# Reading Mutations in a Nanobody Against RibT

The starting design is a 120-residue nanobody that meets Protein RibT with all three CDR loops and part of its framework.

Starting design: EVQLVESGGGLVQPGGSLTLSCAASGFTISTSSMAWYRQAPGKKRELVAGVATSGKTNYMDSVKGRFTISRDNAKNSVYLQMNSLRAEDTAVYYCAAFIIGKSRRLYIYWGQGTLVTVSS

Target: MLIQYKKDFEKTTMGLLSYLPDFKNLDNLKDEMRLNQAKNDFQLFLYRNDESNIIGVIGTQNDDHFIVIRYLSLAPGYRDEEHERKILSDLKDNYPNKKITALPEFTYLLKLDKNND

Folding the sequences together gives this model.
């Protein structure tokens, strides 16, 4: 289940983002956190599993034609196709009237749900 | 000013081939993720293929094995080789650039499109 990022989750979110290569650089991670606080067209969602643990983060941007997946990070032990499908399905439910695309690095996610209406 | 200019579209018979080109200006493509999208009449724009900054390519299942995306950093250009064309490939094809600015804001730039018509 996706929930919107809140400041209370900052440390958990930074921990999940740090699994991504770009965010192993702390300056990049700090800049990303500032971007997501700017209340622009960027949104972070946290993924909560069936046991109510936060195990993932997905970053999105609202573009004229699409909701764009900027990145997805899952905690170790949860990096599988089933969790990725659930996250993508929940993301679609948050944007029922807009098509989802992704940065080329993450377009593999779009293949997990071929019914992209 | 960032600009993307597509070319190479045209009329082709089913089973034929075309090469689309995307010439970029105002930025260097080597540091950007690039993609081709298409839009058929009366339909929403859809991803076709992408190439990451790492050089990794991804294709939607409808075109995999028939289309090849490539980049030429020296010419600041991206290409889409389209083989075994089908009527359902008829669309306006758009080049897209994904540019991350200083604030880490993602900017998405689109070309004007080039029409590909696959018809007997």
């Amino acid at each position: 289940m996706l929930i919107q990022y809140k400041k209370d989750f900052e440390k958990t979110t930074m921990g999940l983002l740090s699994y991504l290569p770009d965010f192993k650089n702390l300056d990049n991670l700090k800049d990303e956190m500032r971007l997501n606080q700017a209340k622009n067209d960027f949104q972070l969602f946290l993924y909560r599993n069936d046991e109510s643990n936060i195990i993932g983060v997905i970053g999105t941007q609202n573009d004229d034609h699409f909701i764009v997946i900027r990145y997805l990070s899952l905690a170790p032990g949860y990096r599988d196709e089933e969790h990725e499908r659930k996250i993508l399905s929940d993301l679609k439910d948050n944007y029922p009237n807009k098509k989802i695309t992704a940065l080329p690095e993450f377009t593999y996610l779009l293949k997990l749900d071929k019914n992209n209406d | 000013e960032v600009q993307l200019v597509e070319s190479g579209g045209g009329l082709v018979q089913p089973g034929g081939s075309l090469t689309l080109s995307c010439a970029a200006s105002g930025f260097t493509i080597s540091t950007s993720s690039m993609a081709w999208y298409r839009q058929a009449p009366g339909k929403k724009r859809e991803l076709v293929a992408g190439v990451a900054t790492s050089g990794k390519t991804n294709y939607m299942d409808s075109v995999k094995g028939r289309f090849t995306i490539s980049r030429d950093n020296a010419k600041n250009s991206v290409y889409l080789q389209m083989n075994s064309l089908r009527a359902e490939d008829t669309a306006v094809y758009y080049c897209a650039a994904f540019i991350i600015g200083k604030s880490r804001r993602l900017y998405i730039y689109w070309g004007q499109g080039t029409l590909v018509t696959v018809s007997s």

Nanobody framework residues Y37, R45 and W110 gather around target F66. CDR1 and CDR2 lie along target P104, E105 and T107, while CDR3 reaches from target L103 to the acidic D22, E32 and D41. Numbering is sequential along each chain, and mutations are always in the nanobody. All structures and binding outcomes here are computed, and none is measured experimentally.

## Mutant 1

Problem: What follows from S to Y at position 33, N to V at 58, R to L at 105 and L to T at 106? The original residues contact target E105, T107, D41 and Q61, respectively.

Solution: Predicted binding is much weaker, and no reliable complex emerges. Losing several polar contacts together may be responsible.

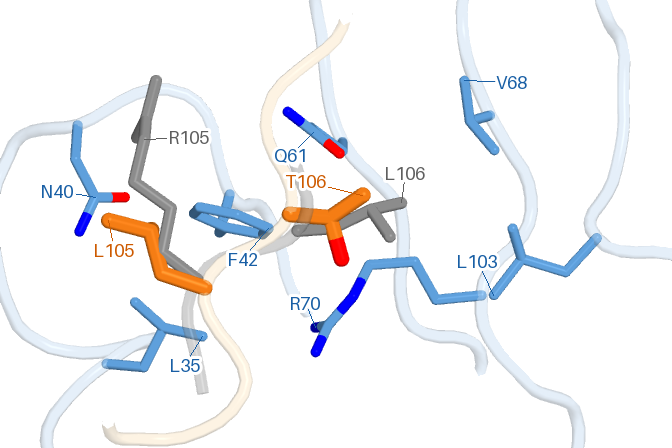
L to T at 106 and R to L at 105 near target F42, Q61 and L103, with old side chains gray, new ones orange and target residues blue. Dashes in these pictures mark polar contacts in a single prediction; the text goes by what most predictions agree on, which may be fewer bonds.

## Mutant 2

Problem: Nanobody T53 only grazes target E105. What does T to R at position 53 do?

Solution: Predicted binding is stronger, and this mutant becomes the parent. R53 forms salt bridges with target D22 and E105. Its long, positive side chain suits that acidic pair, apparently outweighing a lost bridge between nanobody D61 and target K114.

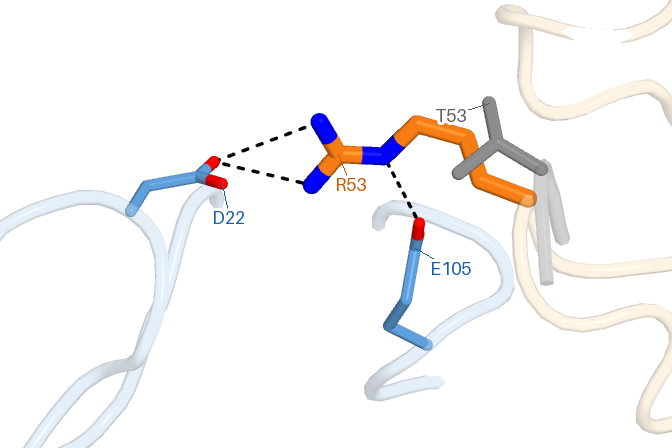
T to R at 53 beside target D22 and E105.

## Mutant 3

Problem: Nanobody R53 bridges target D22 and E105, K56 has no steady partner, and F98 rests against target L103 and P104. What about R to A at position 53, K to R at 56 and F to Y at 98?

Solution: Predicted binding weakens. Y98 keeps the packing, but A53 and R56 make no lasting contact, and nanobody S33 and N58 lose hydrogen bonds. The missing salt bridges are a likely contributor.

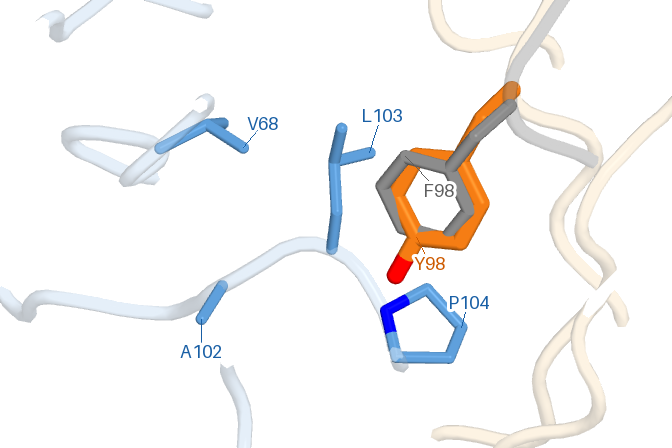
F to Y at 98 beside target L103 and P104.

## Mutant 4

Problem: How do F to Q at position 98, I to V at 100, R to K at 104 and L to F at 106 fare? Nanobody F98 and L106 touch target L103, I100 lacks a steady partner, and R104 bridges target D22 and E32.

Solution: Predicted binding is far weaker, with no dependable placement. Glutamine may weaken nonpolar packing, and lysine cannot reproduce arginine's spread of hydrogen bonds, but neither effect is isolated.

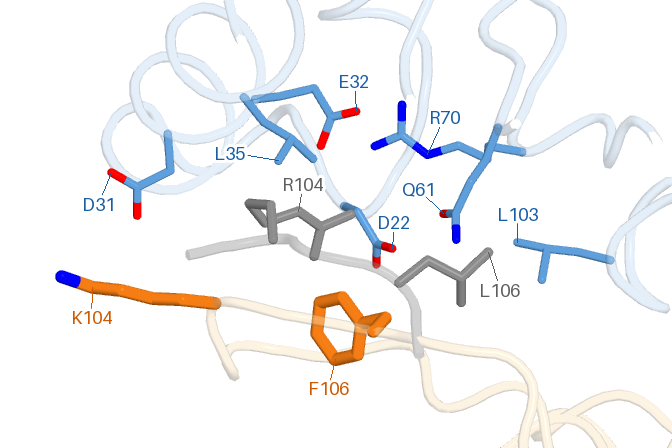
R to K at 104 and L to F at 106, overlaid on the parent's pose near target D22, E32 and L103.

## Mutant 5

Problem: Consider F to N at position 98, R to L at 104, R to S at 105 and I to Q at 108. The parent residues contact target P104, E32, D41 and D63, respectively. What happens?

Solution: The result is much weaker predicted binding, without a trustworthy pose. CDR3 loses an aromatic ring and two positive charges, plausibly a poor trade against this partly greasy, partly acidic surface.

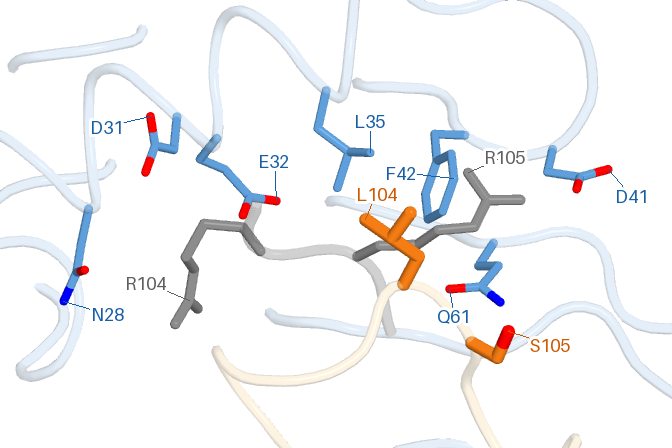
R to L at 104 and R to S at 105, overlaid on the parent's pose near target E32, D41 and F42.

## Mutant 6

Problem: Nanobody A35 and V51 skim target P104, while R53 and R104 both pair with target D22. What comes of A to W at position 35, V to Y at 51, and R to H at both 53 and 104?

Solution: Predicted binding weakens sharply, leaving the pose uncertain. Mostly neutral histidines probably cannot sustain the salt bridges, and the added rings may crowd their surroundings.

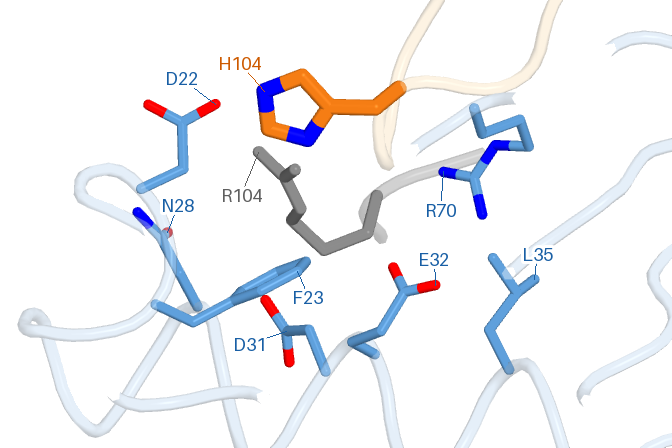
R to H at 104 near target D22, F23 and E32.

## Mutant 7

Problem: Nanobody K56 has no steady target contact. Does K to R at position 56 matter on its own?

Solution: Predicted binding is essentially unchanged, so the parent stays. R56 gains a hydrogen bond to the backbone of target E105 without evident benefit. This suggests that the other mutations account for mutant 3.

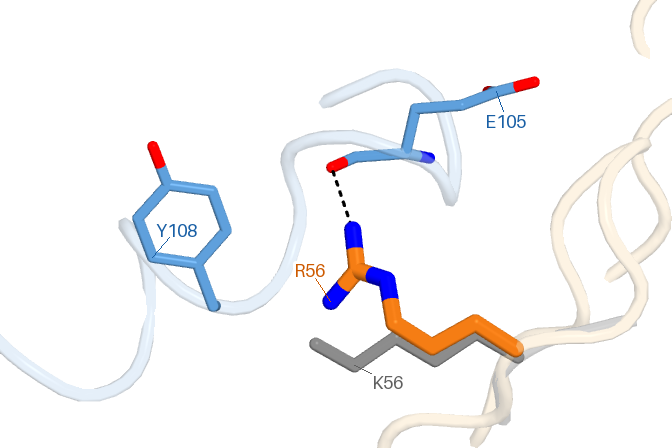
K to R at 56 beside target E105 and Y108.

## Mutant 8

Problem: Nanobody R53 pairs with target D22 and E105. What is the effect of R to S at position 53?

Solution: Predicted binding is weaker. Short, uncharged serine only brushes target E105. This single mutation supports the inference that arginine's reach and charge matter here.

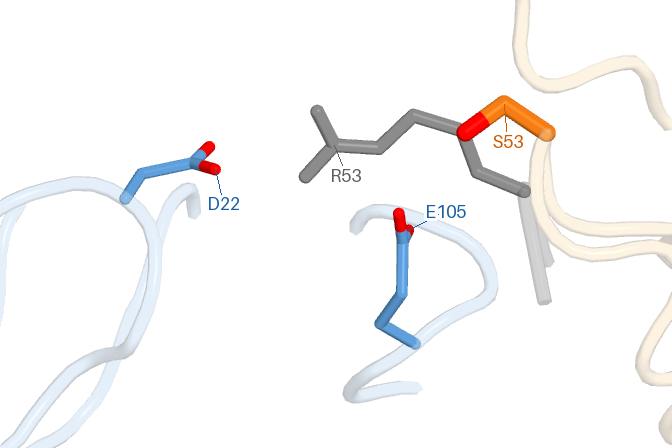
R to S at 53 beside target D22 and E105.

## Mutant 9

Problem: What follows from R to K at position 53, N to H at 58 and S to I at 103? Nanobody R53 bridges the acidic pair, N58 hydrogen-bonds to target T107, and S103 grazes target D31 and L35.

Solution: This mutant has weaker predicted binding. H58 lies against target P104 and T107 and bonds to the former's backbone, while I103 stays peripheral. K53 forms neither salt bridge, suggesting that positive charge alone is insufficient.

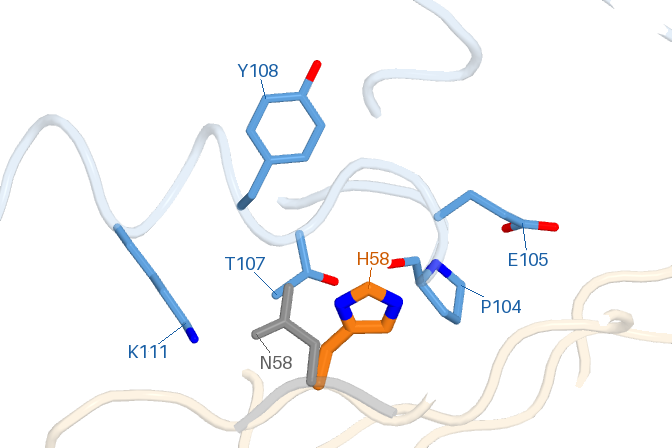
N to H at 58 near target P104, T107 and K111.

## Mutant 10

Problem: Nanobody R53 pairs with target D22 and E105, N58 bonds to target T107, and R105 contacts target D41 and F42. How do R to L at position 53, N to D at 58 and R to I at 105 fare?

Solution: Predicted binding strengthens, and all three mutations carry forward. D58 keeps the bond to target T107, adds one to the backbone of target Y108 and forms a salt bridge with target K111, which nanobody M60 now touches too. These gains probably outweigh the bridges lost at positions 53 and 105.

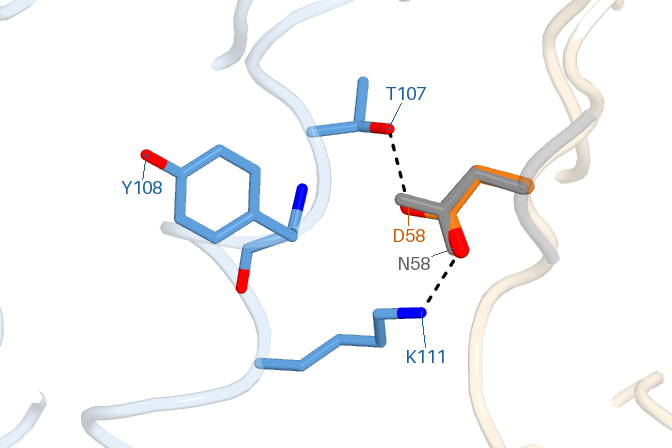
N to D at 58 beside target T107, Y108 and K111.

## Mutant 11

Problem: Nanobody D58 engages target T107, Y108 and K111. What does D to G at position 58 do?

Solution: Predicted binding becomes far weaker. Glycine holds none of those contacts, and packing is also lost between nanobody M60 and target K111, and between nanobody L106 and target Q61. The aspartate appears to anchor the nanobody on this helix.

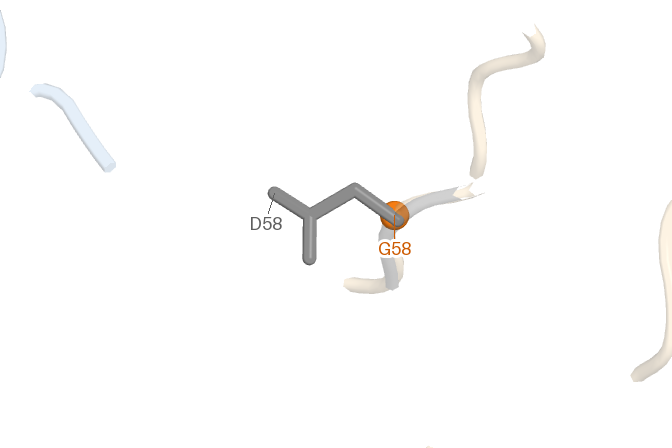
D to G at 58, with the parent overlaid on the mutant's pose and no target residue near enough to draw.

## Mutant 12

Problem: What about G to W at position 50, D to F at 58 and R to N at 104? Nanobody G50 skims target P104, D58 pairs with target K111, and R104 bridges target E32.

Solution: Much weaker predicted binding follows, with no reliable pose. Two charged contacts are removed, and tryptophan may not fit where glycine sits.

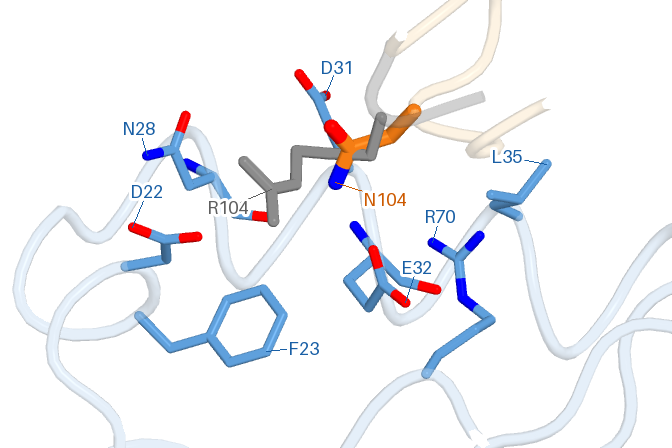
R to N at 104, overlaid on the parent's pose near target F23, D31 and E32.

## Mutant 13

Problem: Nanobody A52 touches target P104 and E105, D58 bridges target K111, and L106 nestles among target Q61, V68, R70 and L103. What comes of A to H at position 52, D to M at 58 and L to V at 106?

Solution: Predicted binding is much weaker, and the placement is uncertain. Losing the aspartate could suffice, given mutant 11, though shorter valine may also pack less fully.

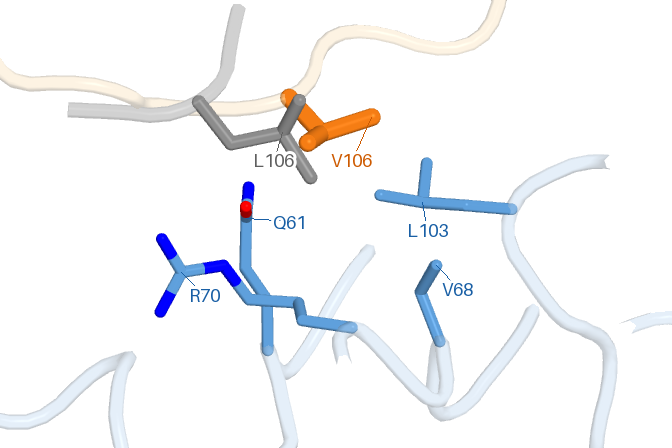
L to V at 106 among target Q61, V68, R70 and L103.

## Mutant 14

Problem: How do K to V at position 102, S to D at 103, Y to E at 107 and I to T at 108 fare? Nanobody K102 and Y107 lack steady target contacts, S103 grazes target D31 and L35, and I108 touches target D63.

Solution: Predicted binding weakens greatly, with no dependable complex. The sparse original contacts do not explain this. A more negative CDR3 may be repelled by the target's acids or change shape.

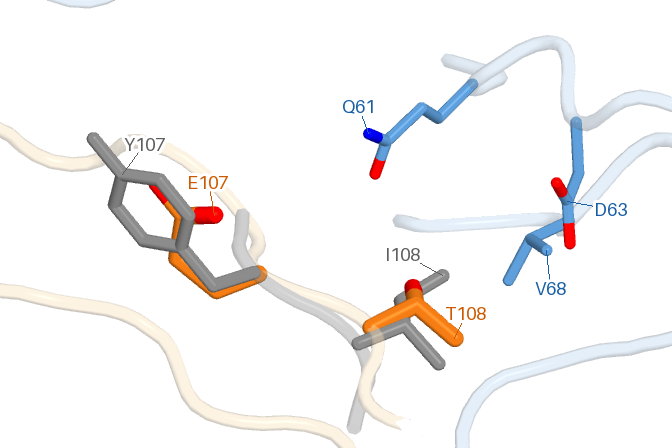
I to T at 108 and Y to E at 107 near target Q61, D63 and V68.

## Mutant 15

Problem: Nanobody D58 and the backbone of Y59 both engage target K111, while F98 covers target L103 and P104. What follows from D to H at position 58, Y to W at 59 and F to I at 98?

Solution: Predicted binding is far weaker, and no pose can be trusted. Loss of the aspartate is again a likely cause, though the other mutations may contribute.

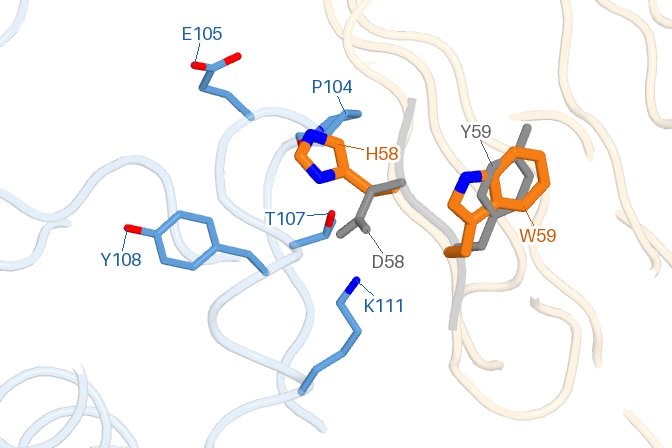
D to H at 58 and Y to W at 59, overlaid on the parent's pose near target T107, Y108 and K111.

## Mutant 16

Problem: What about S to N at position 32, L to R at 53, S to T at 103 and I to Y at 105? Nanobody S32 and L53 have no steady partners, while S103 and I105 brush target L35.

Solution: Predicted binding is stronger, making this the new parent. R53 regains its bridges to target D22 and E105. Y105 lies against target L35, N40 and Q61 and hydrogen-bonds to target D41, although nanobody L106 loses its packing on Q61. N32 and T103 add no contacts, so the arginine and tyrosine are the likely contributors.

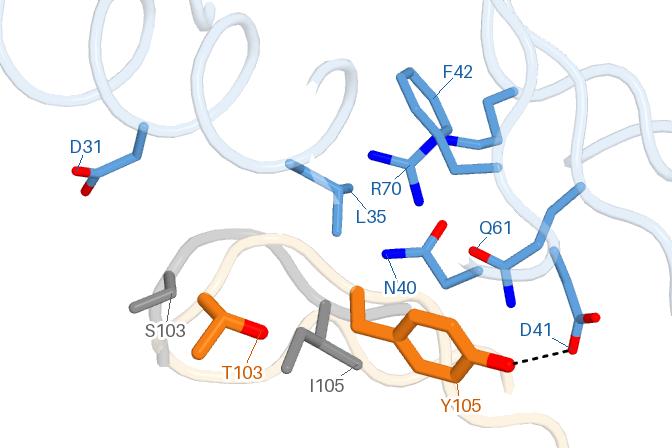
I to Y at 105 and S to T at 103 near target L35, N40, D41 and Q61.

## Mutant 17

Problem: Nanobody S33, A52 and R53 all contact target E105, and I108 touches target D63. What comes of S to N at position 33, A to N at 52, R to K at 53 and I to Y at 108?

Solution: Predicted binding turns much weaker, without a reliable pose. Changing several partners of target E105 at once may spoil a close fit.

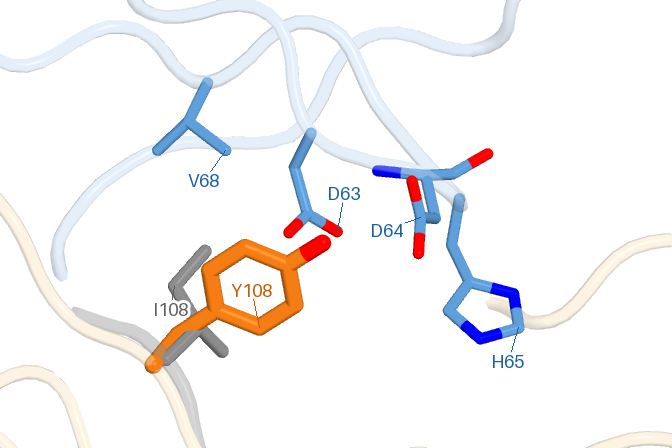
I to Y at 108, overlaid on the parent's pose near target D63, H65 and V68.

## Mutant 18

Problem: How do V to Y at position 51, T to Y at 103, Y to W at 105 and L to S at 106 fare? Nanobody V51 and T103 are peripheral, Y105 bonds to target D41, and L106 rests against target V68, R70 and L103.

Solution: Predicted binding is weaker. Both new tyrosines stay peripheral, and W105 meets target L35, K39 and F42 without the hydrogen bond. S106 makes only glancing contact, and nanobody M60 and R104 lose some of their earlier packing. The lost leucine packing and tyrosine bond are plausible causes.

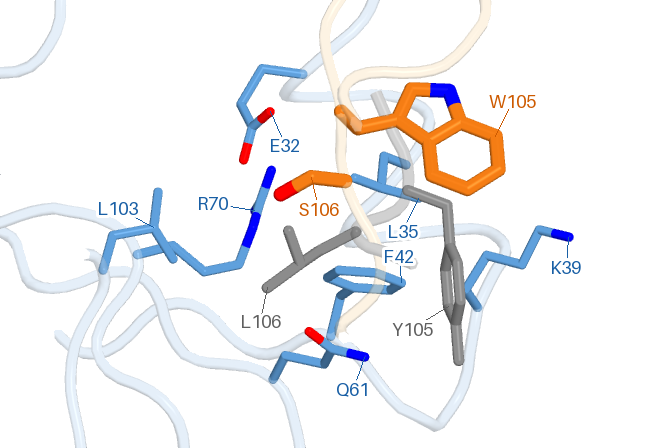
Y to W at 105 and L to S at 106 near target L35, K39, F42 and R70.

## What RibT wants from a binder

Mutant 16 is the best design, with far stronger predicted binding than the start and a confidently modelled interface. It carries S to N at position 32, T to R at 53, N to D at 58, S to T at 103 and R to Y at 105.

Final design: EVQLVESGGGLVQPGGSLTLSCAASGFTISTNSMAWYRQAPGKKRELVAGVARSGKTDYMDSVKGRFTISRDNAKNSVYLQMNSLRAEDTAVYYCAAFIIGKTRYLYIYWGQGTLVTVSS

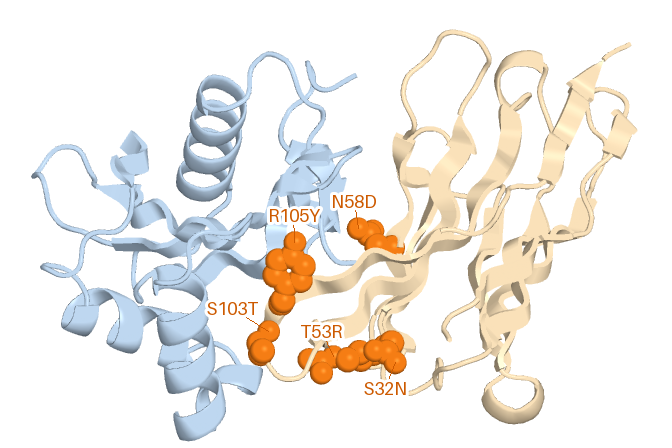
The final complex, with RibT pale blue, the nanobody pale orange and side chains that differ from the start as orange spheres.

The predictions most clearly favor aspartate at nanobody position 58, facing target T107, Y108 and K111, and arginine at 53, reaching target D22 and E105. Single mutations support both.

Less directly, they favor arginine at 104 beside target D22 and E32, tyrosine at 105 between target L35 and D41, and nonpolar F98 and L106 around target L103. Small S33 and A52 adjoin target E105. Framework aromatics Y37 and W110 cover target F66, though no mutant tests them.

The predictions disfavor removing the charge at 58, shortening the arginine at 53 without compensation, and combinations that strip CDR3's nonpolar packing or make it more acidic.